Researcher: The target is the Legionella macrophage killing protein with similarity to conjugation protein, possibly one domain of it: MKTMHYIRFACAISLVISSLAYDYTDRDVLSWAQQTLMETLSASYNDKPADNEAIQKKYYSAAWDQMVNFFHEKLDLIRSQQLTLHPRPLTNPVIVASGQLAGFQSWRVDQIFNIPELRANIRFSVLVINAKPDEDPPFLIESLNMQVENY

The starting design is a 94-residue minibinder: MKSSEREVLERRREFEELLRRYKRGEVSSEEVLEFAEELLEFAADRSAMSSRQIVVLYLDLHHAVERVGDPELRRAADELLSRLRRKLRRRARR

Predicted starting complex, target first:
């Protein structure tokens, strides 16, 4: 194996390892997770696919697919009633576990939101990892669980 | 889509087939992980792929290995990551 290939691959992994040493507090992770979920849940009937590009980059593809599936189930309602969603946190975000995933520092964050326009409460459990070394903050939602309670 | 990104995606699909061959006993865990390492090195050499794109590719490969559910393969994958971390430490952080 060529030394140059190791150097470039090692540089990508180096940014991950350096992130493990960096001074991100629990508050930083919790604030970021809440803001990301709020941005994602703040949808409008006149949204275009391009409007979601910046938000989508905060998710690993499989986690984003789960969010897409949620909105697909609600899309007819949002469009037919011309809704703009105003999510409201019902709980503070809480780190319920921390550790590592695939060599990245990780946090599991739980939070419940209300979306009154959909008459729904959503219980999130998201796994946040420190994985985007060229961004500040470098967080990514790697996976999530959603429990939707309609009322 | 750029030609290098298309090639990475094609090789990612080839990795899934390699894992199926692994499950059939047709290839070793070392062969699987060498392919993964070479794919990640190829992706890292591209000026057009961001660190985010490389991380996403890494997660894709990690999850594909996890879906196999084979402890030997998982241990080998963990050893690869440890080897790369040791090389970074020897070269000093920049």
């Amino acid at each position: 194996m060529k030394t140059m290939h190791y150097i470039r691959f090692a540089c990508a992994i180096s940014l991950v390892i350096s992130s493990l040493a960096y001074d991100y507090t629990d508050r930083d992770v919790l604030s970021w997770a809440q803001q990301t979920l709020m941005e994602t849940l703040s949808a409008s009937y006149n949204d275009k696919p391009a409007d979601n590009e910046a938000i989508q980059k905060k998710y690993y593809s499989a986690a984003w697919d789960q969010m897409v599936n949620f909105f697909h189930e609600k899309l007819d309602l949002i469009r037919s009633q011309q809704l703009t969603l105003h999510p409201r946190p019902l709980t503070n975000p809480v780190i319920v576990a921390s550790g590592q995933l695939a060599g990245f520092q990780s946090w599991r964050v739980d939070q419940i939101f209300n979306i009154p326009e959909l008459r729904a409460n959503i219980r999130f459990s998201v796994l946040v990892i420190n994985a985007k070394p060229d961004e500040d903050p470098p967080f990514l939602i790697e996976s999530l669980n959603m429990q939707v309670e309609n009322y | 889509m750029k030609s290098s990104e298309r090639e990475v995606l094609e090789r990612r699909r080839e990795f899934e087939e390699l894992l199926r061959r692994y499950k059939r006993g047709e290839v070793s865990s070392e062969e699987v992980l060498e392919f993964a390492e070479e794919l990640l090195e190829f992706a890292a050499d591209r000026s057009a792929m961001s660190s985010r794109q490389i991380v996403v590719l890494y997660l894709d490969l990690h999850h594909a290995v996890e879906r196999v559910g084979d402890p030997e393969l998982r241990r080998a994958a963990d050893e690869l990551l440890s080897r790369l971390r040791r090389k970074l430490r020897r070269r000093a952080r920049r």

Where does it sit?

Modeller: The structures here are computed, and every statement about binding is a prediction from a modelled interface, with nothing measured. The binder's third helix lies across target loop residues Tyr60, Ala102 and Phe104 and reaches strand residues Ile129 and Glu142. Its second and fourth helices touch the target's N-terminal stretch, between Arg8 and Ile17.

Researcher: With that design as the incumbent, what does R52Y do?

Modeller: Predicted affinity is higher. In the binder's third helix, Arg52 hydrogen-bonds to the backbone of target Lys57 and Tyr59, but its positive charge sits close to target Lys132. Tyrosine keeps the Tyr59 bond and rests against target Lys57 and Leu140, while binder Leu81 picks up target Gly103. Relieving the repulsion and adding nonpolar contact probably both help. This mutant becomes the incumbent.

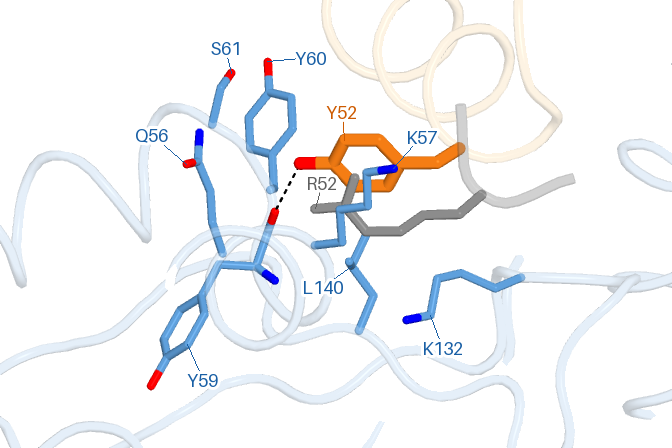
R52Y, with the old side chain gray, the new one orange and target residues, including Lys57, Tyr59, Lys132 and Leu140, blue. Dashes in these pictures mark polar contacts in a single prediction; the discussion ignores those that don't recur across predictions.

Researcher: What about L84I, in the fourth helix?

Modeller: It is predicted to be harmless, with no gain. Binder Leu84 only grazes target Phe9, and isoleucine has no lasting contact, so there seems little to lose. The incumbent stays.

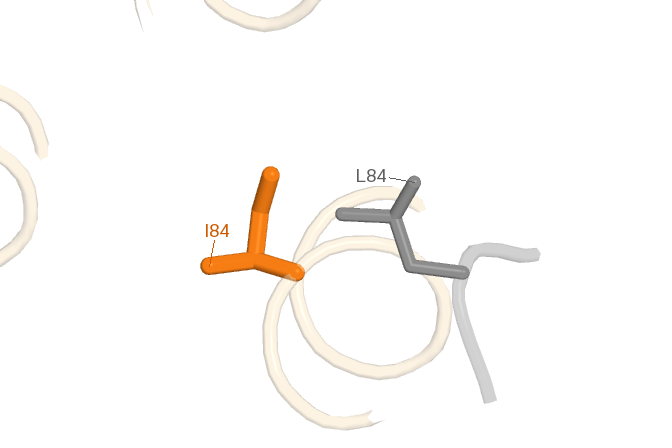
L84I, with the old binder laid onto the new pose and no target residue near enough to draw.

Researcher: And E30D + E37H + L81F together?

Modeller: This mutant outperforms the incumbent in silico, and all three mutations carry forward. Binder positions 30 and 37, in the second helix, have no stable target contact before or after, and Phe81 in the fourth gives up leucine's contact with target Gly103. The pose shifts, however, and binder Arg85 now hydrogen-bonds to the backbone of target Ala102 and lies against Gly103 and Phe104. That new seating may explain the gain, but no single mutation can be credited.

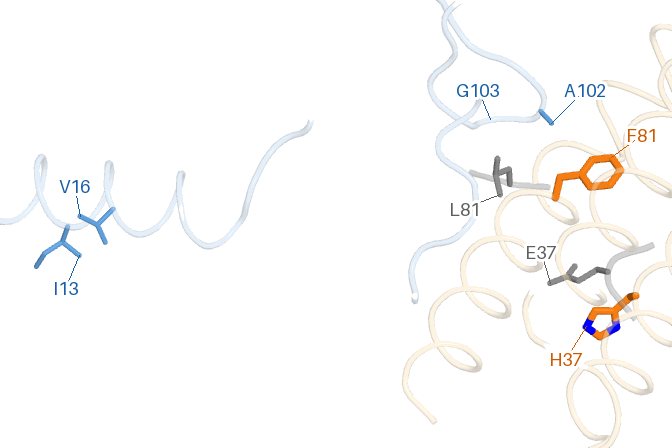
L81F + E37H, with target Ile13, Val16, Ala102 and Gly103.

Researcher: How does L88E fare?

Modeller: It is predicted to bind more weakly. Leu88, in the binder's fourth helix, just brushes target Pro133, and glutamate finds no partner. A few contacts appear elsewhere, but binder Tyr58 and Arg85 both lose their hydrogen bonds to the backbone of target Ala102, and binder Ala92 leaves target Pro133. The cost may therefore be indirect. Leu88 stays.

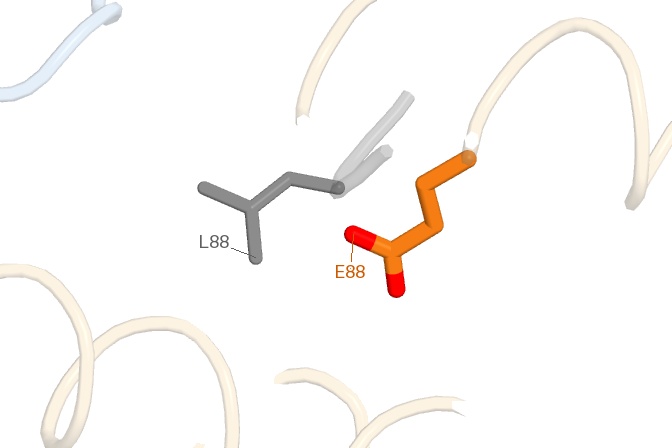
L88E, with the old binder overlaid on the new pose and no target residue within drawing range.

Researcher: What happens with Y52V?

Modeller: Predicted affinity is far lower. Binder Tyr52 touches target Lys57 and Leu140 and bonds to the backbone of target Tyr59, whereas the valine mutant cannot be placed reliably. Arginine and tyrosine are both long and can donate that hydrogen bond, which suggests that short, nonpolar valine lacks the reach and the chemistry. Tyr52 is retained.

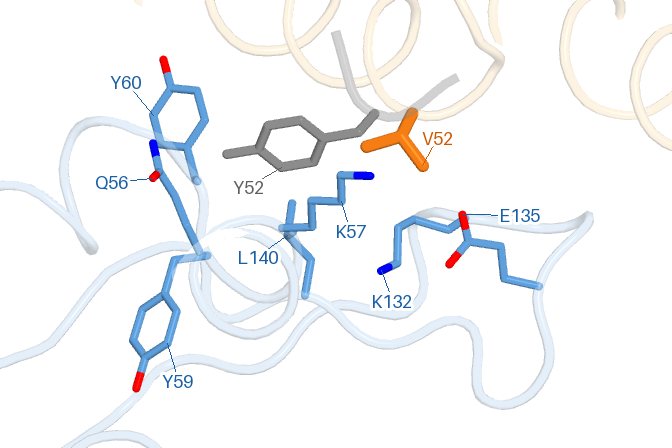
Y52V, with target residues including Lys57, Tyr59, Lys132 and Leu140.

Researcher: And V55F, one turn along that helix?

Modeller: It underperforms in silico by a wide margin. Binder Val55 sits against target Ala131, and with phenylalanine no trustworthy arrangement of the complex emerges. The ring is plausibly too bulky for the space, though there are no new contacts to confirm it. Valine stays.

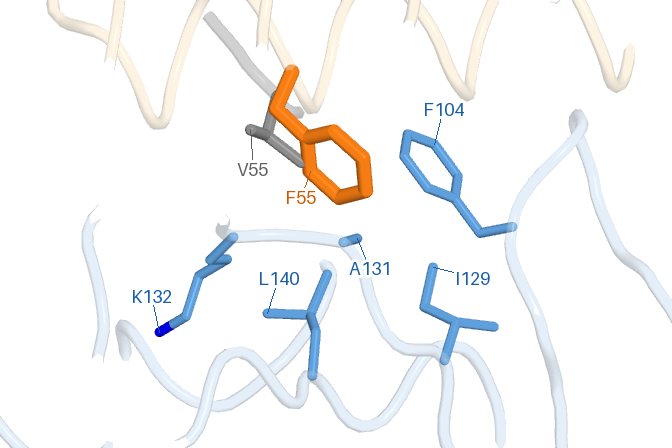
V55F, with target Phe104, Ile129, Ala131, Lys132 and Leu140.

Researcher: What does D60I do?

Modeller: It is predicted to be very harmful. Asp60, in the binder's third helix, hydrogen-bonds to target Tyr60. Isoleucine has no side-chain oxygen to accept that bond and hardly reaches the tyrosine. Binder Arg85 also loses its bond to target Ala102. Those two losses probably account for the drop, and Asp60 is kept.

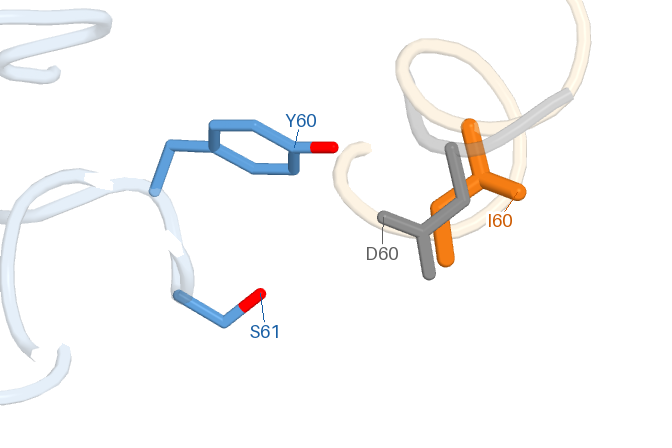
D60I, with target Tyr60 and Ser61.

Researcher: How about H62Y?

Modeller: Predicted affinity is about the same. At this third-helix position, histidine and tyrosine both lean on target Ala102, so either ring appears to serve. The incumbent keeps His62.

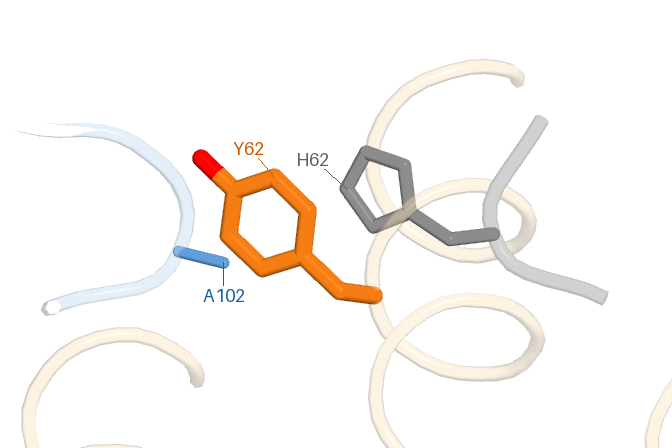
H62Y, with target Ala102.

Researcher: What comes of L40F, in the second helix?

Modeller: This mutant is predicted to bind much more tightly, and it becomes the incumbent. Neither leucine nor phenylalanine makes a persistent target contact here, so the contacts do not explain the result. The larger side chain might steady the binder's own helices, but that is conjecture.

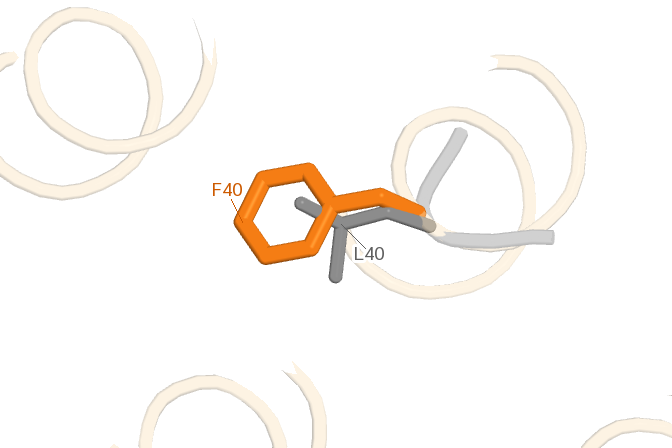
L40F, with no target residue close enough to show.

Researcher: And Y58F?

Modeller: Predicted affinity is lower. Tyr58, in the binder's third helix, rests on target Phe104 and hydrogen-bonds to the backbone of target Ala102. Phenylalanine preserves the ring contact but loses the bond. Since the two side chains differ only by a hydroxyl, that bond is the likely cause. Tyr58 remains.

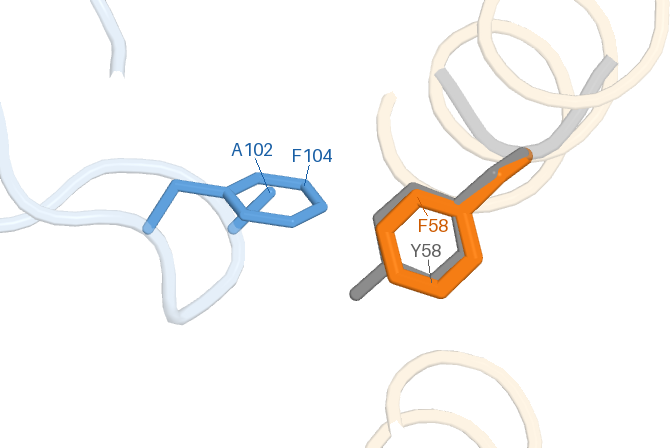
Y58F, with target Ala102 and Phe104.

Researcher: How does D45L + V56N + K87V compare?

Modeller: It roughly matches the incumbent in silico. Binder positions 45 and 87 have no stable target contact in either form. In the third helix, Asn56 keeps valine's contact with target Tyr60 and adds hydrogen bonds to the backbone and side chain of target Ser61. Binder Tyr52 also gains one to the backbone of target Gln56. The extra bonds bring no net predicted benefit, and none of the mutations is kept.

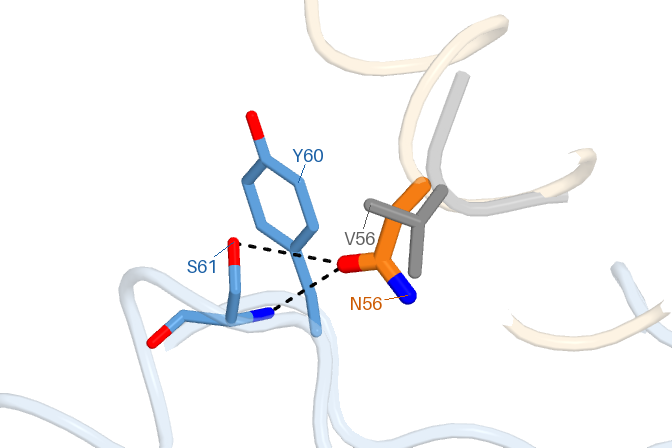
V56N, with target Tyr60 and Ser61.

Researcher: What about S51Y + L59F + R94Y?

Modeller: That mutant is predicted to bind far more weakly. In the incumbent's third helix, Ser51 hydrogen-bonds to target Asp134, and Leu59 nestles among target Tyr60, Phe104 and Ile129. Binder Arg94, at the chain's end, has no regular partner. The mutant has no dependable placement on the target. Crowding by a ring at 51 or 59 is plausible, but the three effects cannot be separated. All are discarded.

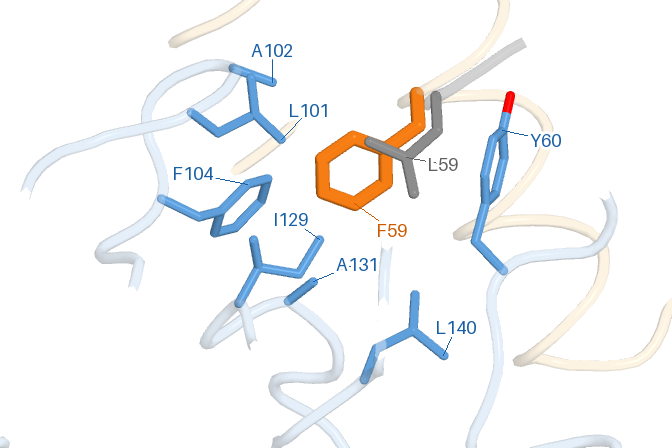
L59F, with target residues including Tyr60, Phe104 and Ile129.

Researcher: What does H62Y do now that the binder carries Phe40?

Modeller: Again it is predicted to be harmless, without helping. Tyrosine takes over histidine's contact with target Ala102 and adds no other, so His62 stays.

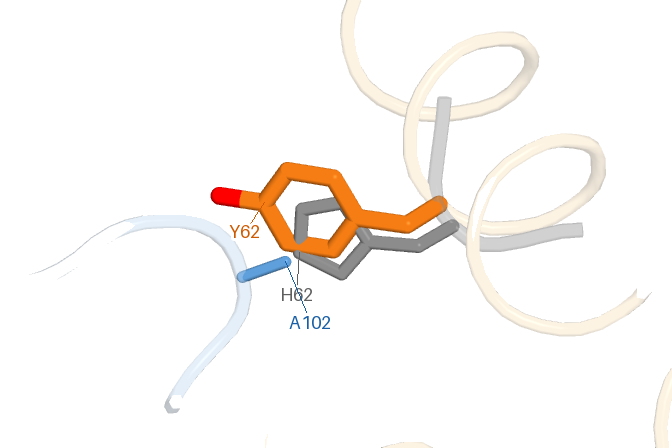
H62Y, shown beside target Ala102.

Researcher: And A44V?

Modeller: Predicted affinity hardly moves. Neither alanine nor valine at this second-helix position engages the target, and the added bulk seems tolerated. The incumbent is unchanged.

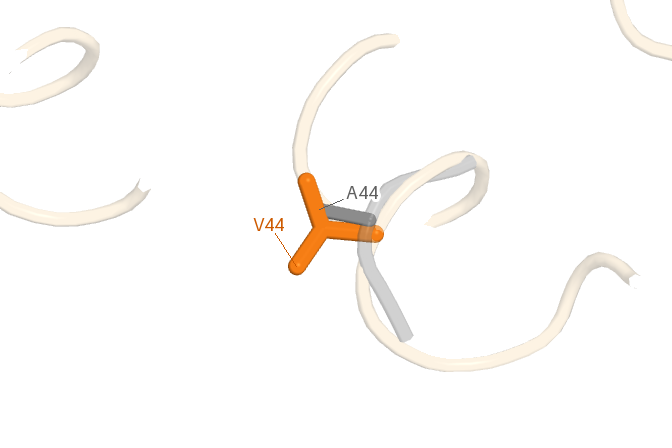
A44V, with no target residue near enough to appear.

Researcher: How does L84M fare?

Modeller: It ties with the incumbent in silico and is not adopted. Binder Leu84 has no lasting target contact in this pose, nor does methionine. Together with the isoleucine result, that suggests the position accepts various nonpolar side chains.

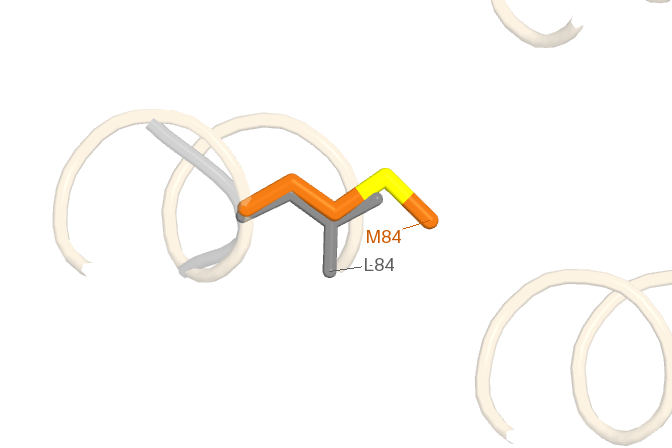
L84M, with no target residue in drawing range.

Researcher: What about V56N by itself?

Modeller: It is predicted to bind about as tightly as the incumbent. Binder Asn56 again keeps the contact with target Tyr60 and bonds to target Ser61, and binder Tyr52 again reaches the backbone of target Gln56. A polar group must shed water to form such bonds, which may cancel their benefit. Val56 stays.

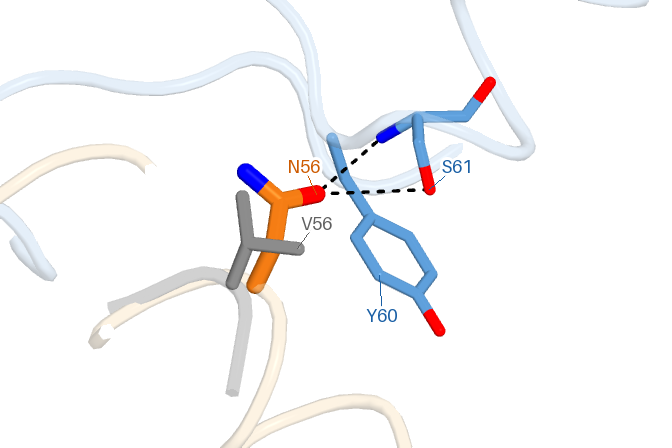
V56N, shown beside target Tyr60 and Ser61.

Researcher: And V55E + V56M + L88A?

Modeller: Predicted affinity is much lower. Binder position 55 trades target Ala131 for Phe104, position 56 trades target Tyr60 for Leu140, and position 88 loses its faint touch on target Phe104 and Pro133. Binder Tyr52 moves to target Lys132, giving up Lys57 and the Tyr59 backbone bond, and binder Arg85 leaves target Gly103. Pressing a charged glutamate against a nonpolar ring could drive this disruption, but the other mutations may share the blame. The incumbent stands.

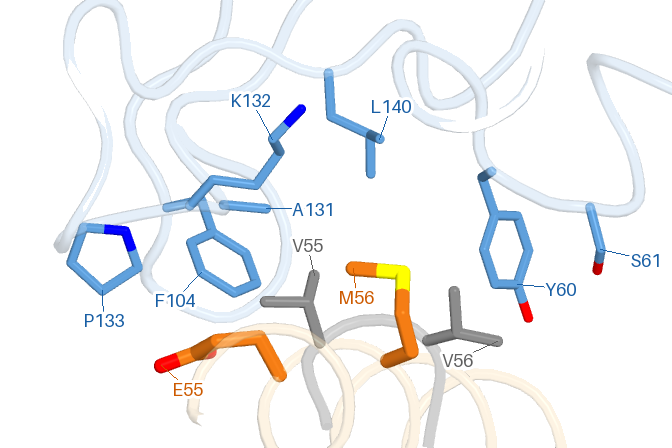
V55E + V56M, with target residues including Tyr60, Phe104, Ala131 and Leu140.

Researcher: Which design comes out best overall?

Modeller: The one carrying E30D + E37H + L40F + R52Y + L81F. Its predicted affinity is far higher than the starting design's, and its interface is modelled with confidence. Its sequence is: MKSSEREVLERRREFEELLRRYKRGEVSSDEVLEFAHELFEFAADRSAMSSYQIVVLYLDLHHAVERVGDPELRRAADELFSRLRRKLRRRARR

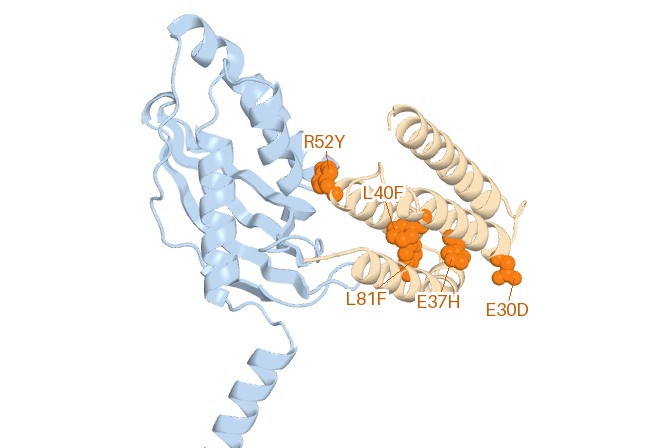
The whole final complex, with the target pale blue, the binder pale orange and the side chains that differ from the start as orange spheres.

Researcher: So what does this target want from a binder?

Modeller: The predictions favor a helix with a nonpolar centre and hydrogen bonds around it. At the centre, binder Leu59 meets target Tyr60, Phe104 and Ile129, and a compact Val55 fits against target Ala131. Around them, the favored binder residues are Tyr52, a long, uncharged donor to the backbone of target Tyr59; Tyr58, whose hydroxyl reaches the backbone of target Ala102; and Asp60, an acceptor for target Tyr60. Binder Ser51, His63 and Arg85 add modelled bonds to target Asp134, Glu142 and Ala102 respectively, though none is tested alone.

Away from the contacts, the predictions strongly favor phenylalanine at binder position 40, and are indifferent to the changes at 44 and 84. They also tolerate asparagine at 56 and tyrosine at 62. They argue against valine at 52, a bulky ring at 55, removing the hydrogen-bonding groups at 58 or 60, and glutamate at 88.